Fitting an antibody to a Marinomonas gpW protein

A histidine on a helix of the gpW family protein from Marinomonas is the landmark of this binding site. Our starting antibody Fv surrounds it with tyrosines, a proline and long basic side chains. Every structure and every effect on binding described here comes from computation, not experiment.

The target sequence: MTPQQKLEEAETALHELSLGKRVAKISRGGKNLEFTAANMSDLRRYINELKQQISGTQRRPMRVSQ

The starting antibody: VH: QVQLVQSGAEVKKPGASVKVSCRASGYNIASNITHWVRQAPGQGLEWMGWSYPKRNKTNYTQKFQGRVTLTTDTSINTAYMELSRLRPDDTAVYYCARHDPYSEAANAMDPWGQGTLVTVSS VL: QSVLTQPPSASGSPGQSVTISCTGTSNAVVDIDFLSWYQHHPGKAPKLMIYEVSKRPSGVPDRFSGSKSGNTASLTVSGLQAEDEADYYCNSPADKGRWVFGGGTKLTVL

HC and LC mark the antibody's heavy and light chains, each numbered sequentially. The histidine is target H15, which hydrogen-bonds to HC Y52, R55 and Y102. A turn along the helix, target L19 rests against HC I33 and W50, while the light chain reaches target G20, R22, A37 and M40. Each mutant is compared with its parent, the best design so far.

The mutant with LC G97D is predicted to be a comparable hit to the parent. Glycine in this CDR-L3 position only grazes target L19, whereas aspartate packs against it. HC N107 also gains hydrogen bonds to the backbone of target L17 and S18, but the extra contacts bring no clear benefit, and glycine stays.

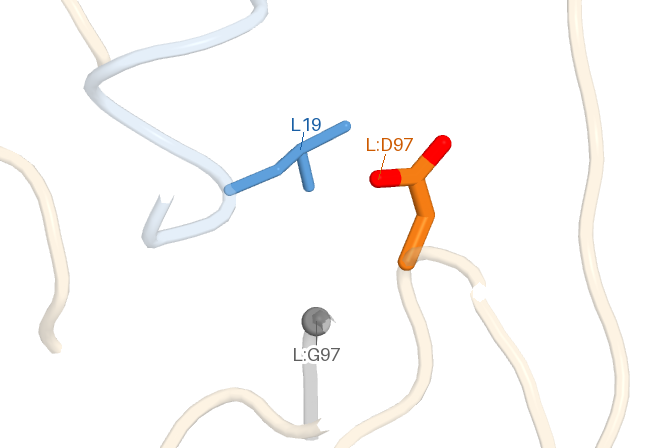
LC G97D beside target L19, with the old residue in gray, the new one in orange and the target in blue. The close-ups each come from a single predicted structure, whose polar contacts are dashed; only those that persist from model to model count as bonds in the text.

The binder is changed by LC N27Y, with no net effect on predicted binding. This CDR-L1 residue hydrogen-bonds to target R22 through its backbone both before and after, which probably explains why the side chain matters little.

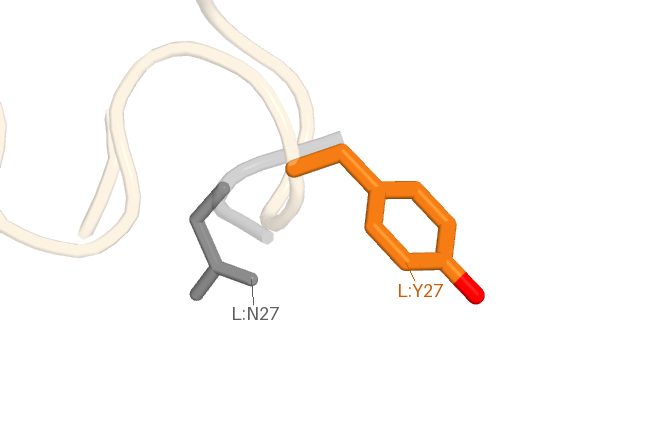
LC N27Y, with no target residue close enough to draw.

Compared with the parent, the mutant carrying LC D33N shows no change in computed affinity. Both side chains merely brush target A37, so this CDR-L1 charge seems to contribute little.

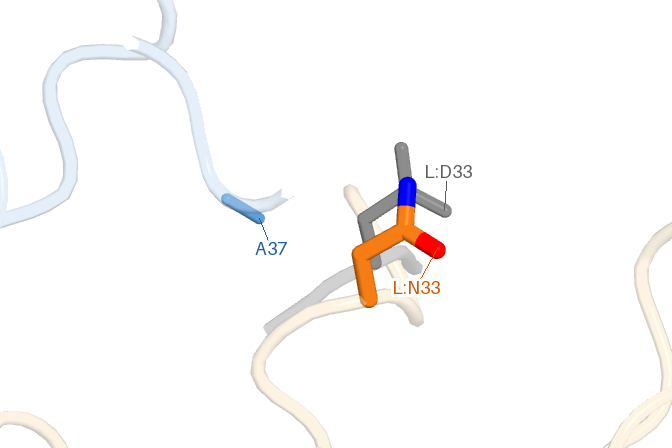
LC D33N beside target A37.

HC P101Y likely disfavors complex formation. The proline, in CDR-H3, sits against target H15, and with tyrosine the antibody cannot be placed reliably. The larger ring may not fit, or the loop may need proline's rigidity.

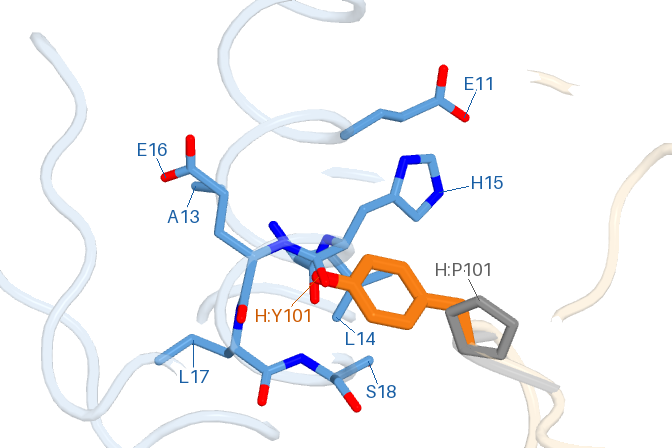
HC P101Y laid onto the parent's pose, near target residues including L14, H15 and S18.

The mutant with HC P101L is a weaker predicted hit than the parent. Leucine is smaller than tyrosine and nonpolar like proline, yet it too leaves the binding mode uncertain. Hydrophobicity alone seems insufficient beside target H15.

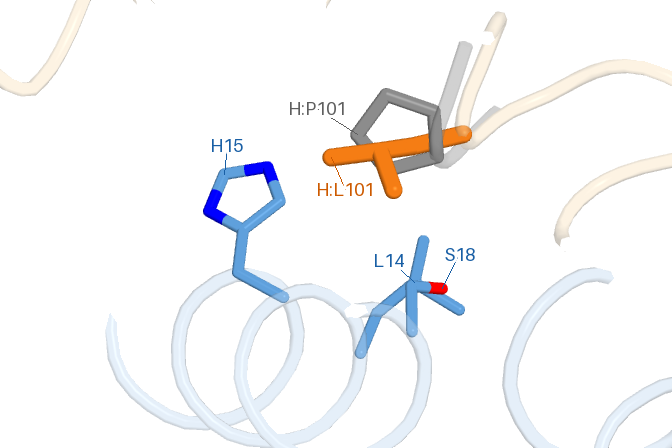
HC P101L with target L14, H15 and S18.

The replacement HC S103Y has no net effect on modelled binding. Serine and tyrosine alike only skim target R44 from CDR-H3. Elsewhere, HC I33 and P101 gain packing on target S18 while LC P93 loses target G20, and the parent stands.

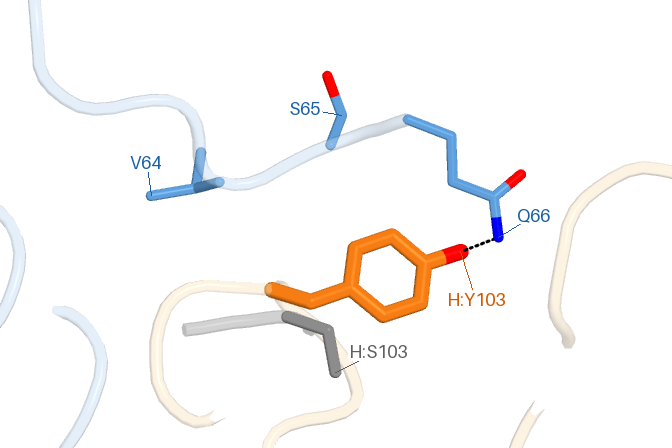
HC S103Y with target V64, S65 and Q66.

Relative to the parent, LC F34E brings a predicted loss of affinity. The CDR-L1 phenylalanine lies against target A37 and M40, and the mutant has no trustworthy pose. Burying a charge against these nonpolar side chains is probably costly.

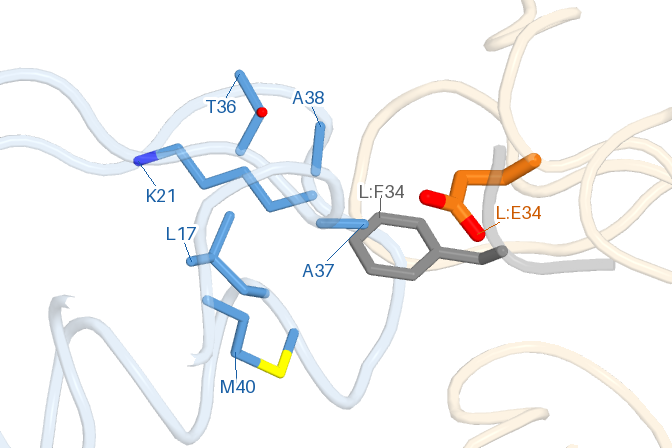
LC F34E among target residues including L17, A37 and M40.

LC G97K likely favors complex formation, and this mutant becomes the parent. Lysine packs against target L19, which glycine hardly reaches, and HC N107 gains hydrogen bonds to the backbone of target L17 and S18. Aspartate produces those same contacts without benefit, so the difference may lie in lysine's longer hydrocarbon stem or its positive charge near target E16.

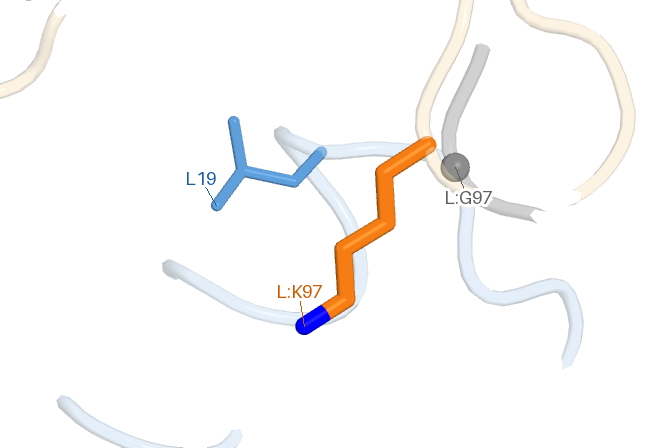
LC G97K beside target L19.

The mutant with HC P101I is expected to be a weaker hit than the parent. Proline now rests on target S18, while isoleucine yields no dependable model of the complex. With aromatic and branched replacements all faring worse, proline's compact ring or backbone constraint appears to matter.

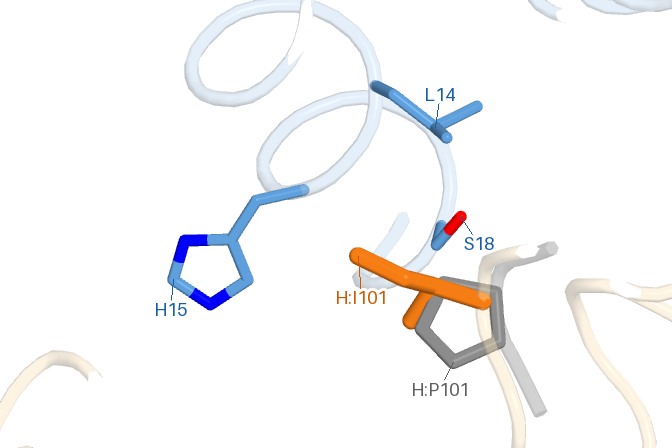
HC P101I with target L14, H15 and S18.

The binder is changed by HC K57E, and predicted binding improves. The CDR-H2 lysine has no steady target contact, and glutamate only grazes target L19, though nearby HC K54 picks up packing on target H15. These small shifts do not clearly explain the gain. The replacement is carried forward.

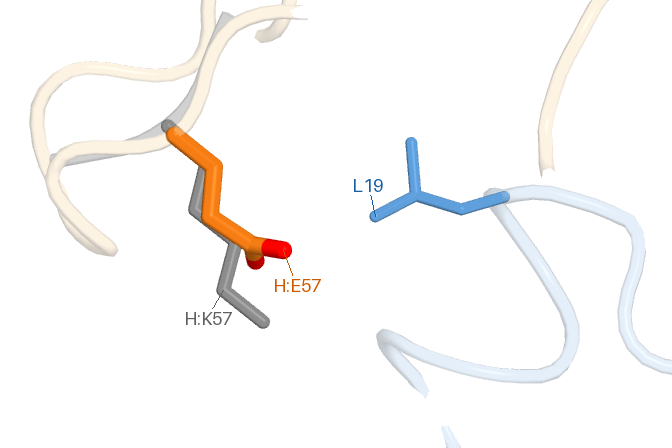
HC K57E beside target L19.

Compared with the parent, HC N107T/LC K97W shows a large loss of computed affinity. In the parent, HC N107 in CDR-H3 bonds to the backbone of target L17 and S18, while LC K97 lies on target L19 and now forms a salt bridge with target E16. The mutant cannot be positioned with confidence. Tryptophan cannot supply that bridge and threonine may not reach the backbone, but their effects cannot be separated.

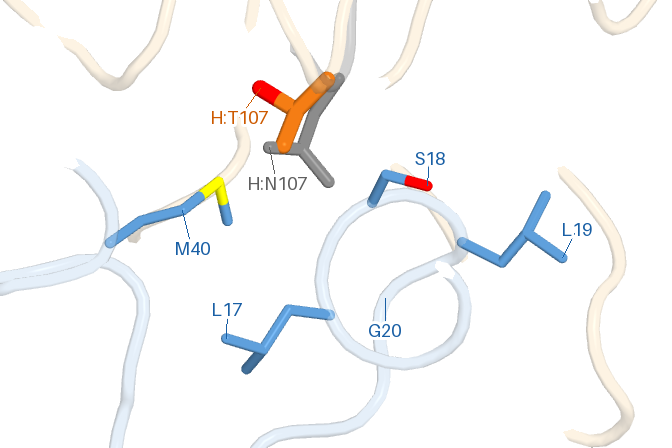
HC N107T with target L17, S18, L19, G20 and M40.

HC N107H/LC F34L likely favors complex formation by a wide margin, and both replacements join the parent. Histidine keeps the hydrogen bond to the target L17 backbone, gives up the one to S18, and extends its packing from S18 to L17 and M40. The smaller LC leucine keeps target A37 but releases M40. The pair may be complementary, with histidine covering surface that phenylalanine vacates, though neither can take the credit alone. The gain comes despite lost contacts with target H15, G20 and R22.

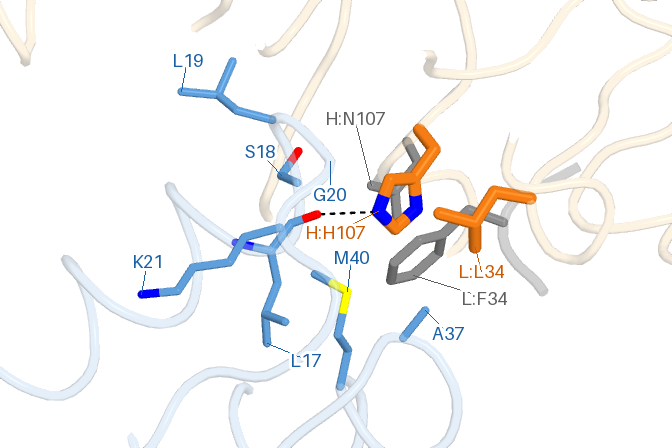
HC N107H/LC F34L among target residues including L17, S18, A37 and M40.

The mutant with HC H107N/LC W99F is a far weaker predicted hit than the parent. Asparagine recovers its bond to the target S18 backbone but loses packing on L17 and M40, and HC H99 and A106 each lose a hydrogen bond to target S18. In CDR-L3, phenylalanine touches target L19 as tryptophan does. This fits a useful role for histidine, although the smaller LC ring may share the blame.

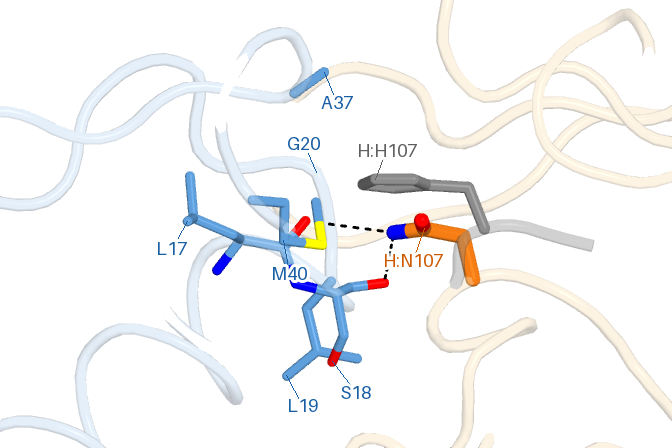
HC H107N among target residues including L17, S18 and M40.

Changing the binder by HC Y52L/Y102W has no net effect on predicted binding. Leucine in CDR-H2 still touches target H15 but cannot hydrogen-bond to it. Tryptophan in CDR-H3 gives up tyrosine's bonds to target E11 and H15, keeps L14 and reaches R44, I47 and N48. Broader packing, helped by new HC P101 contacts, may offset the lost bonds. The parent keeps both tyrosines.

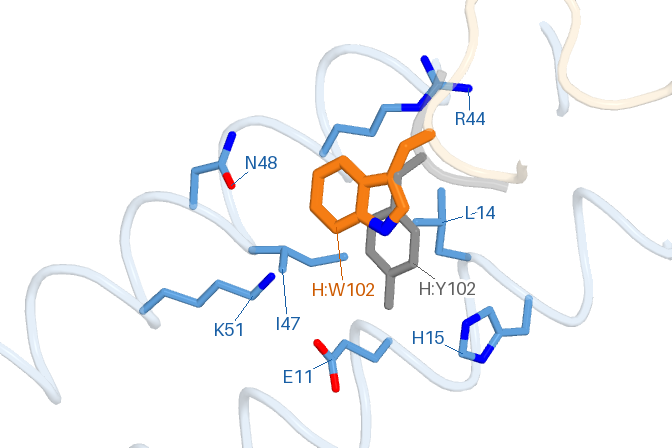
HC Y102W among target residues including L14, R44, I47 and N48.

Against the parent, HC E57S/A106H shows a large drop in predicted affinity. Serine removes a negative charge that now lies near target E16, but makes no lasting contact itself. In CDR-H3, histidine keeps alanine's packing on target M40 but loses its backbone hydrogen bond to target S18, and HC H99 loses a bond to that serine too. The bulkier residue may displace the loop, though either replacement could contribute.

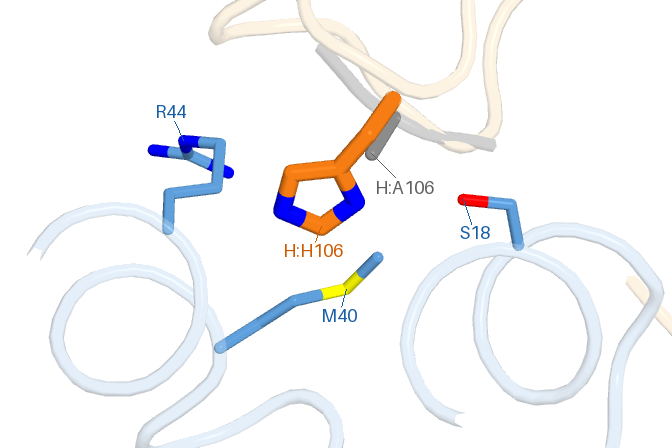
HC A106H with target S18, M40 and R44.

HC Y102F likely disfavors complex formation. Without the hydroxyl, the hydrogen bonds to target E11 and H15 disappear, and the ring leaves H15 for R44 and I47 while keeping L14. Those bonds appear useful, and phenylalanine may be too small to compensate through packing as tryptophan perhaps does.

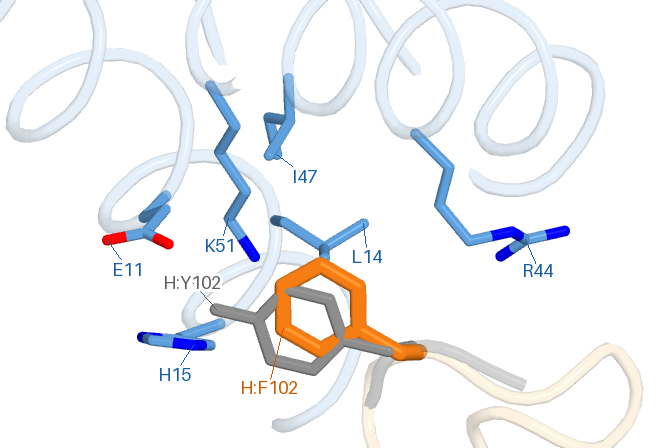
HC Y102F among target residues including E11, L14, H15, R44 and I47.

The mutant with HC H99N/Y102L is predicted to be a far weaker hit than the parent. HC H99 in CDR-H3 ordinarily bonds to both the backbone and side chain of target S18, and HC Y102 to target E11 and H15. No reliable pose emerges for the mutant. Disturbing both polar anchors is a plausible cause, but the share of each is unknown.

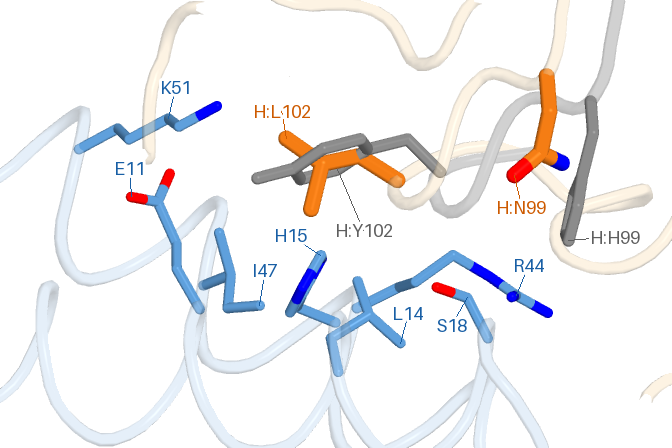
HC H99N/Y102L among target residues including E11, L14, H15 and S18.

The best design overall carries HC K57E/N107H and LC F34L/G97K. Its interface is modelled with confidence, and it is predicted to bind far better than the starting antibody.

Its sequence: VH: QVQLVQSGAEVKKPGASVKVSCRASGYNIASNITHWVRQAPGQGLEWMGWSYPKRNETNYTQKFQGRVTLTTDTSINTAYMELSRLRPDDTAVYYCARHDPYSEAAHAMDPWGQGTLVTVSS VL: QSVLTQPPSASGSPGQSVTISCTGTSNAVVDIDLLSWYQHHPGKAPKLMIYEVSKRPSGVPDRFSGSKSGNTASLTVSGLQAEDEADYYCNSPADKKRWVFGGGTKLTVL

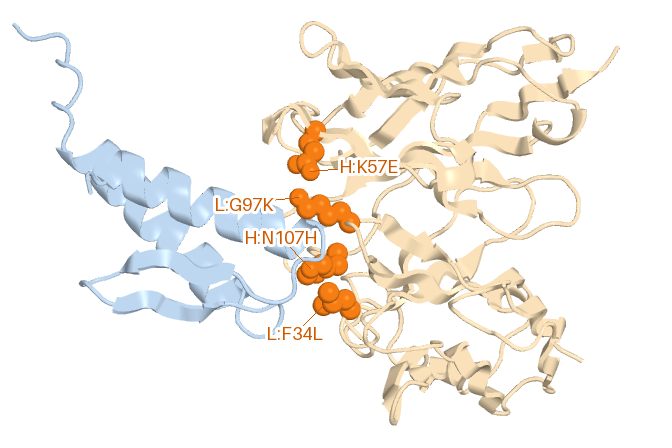
The final complex, with the target in pale blue, the antibody in pale orange and the changed side chains as orange spheres.

The predictions favor a binder that grips the target helix from E11 to L19 with both hydrogen bonds and close packing. Around target H15, that means proline at HC 101 and tyrosines at HC 52 and 102, although leucine and tryptophan together substitute about equally well for the tyrosines. Around target L17, S18 and M40, it means histidines at HC 99 and 107 and a small alanine at HC 106, paired with a nonpolar leucine at LC 34 against target A37. Target L19 is covered by hydrophobic HC I33, HC W50 and LC W99, plus a lysine at LC 97 that also reaches target E16. Glutamate is preferred to lysine at HC 57, for unclear reasons.

LC 27, LC 33 and HC 103 tolerate the replacements tried but gain nothing from them. The models argue against bulkier residues at HC 101, an acid at LC 34, simply removing the HC Y102 hydroxyl, and combinations that strip hydrogen bonds from target S18 without adding packing there.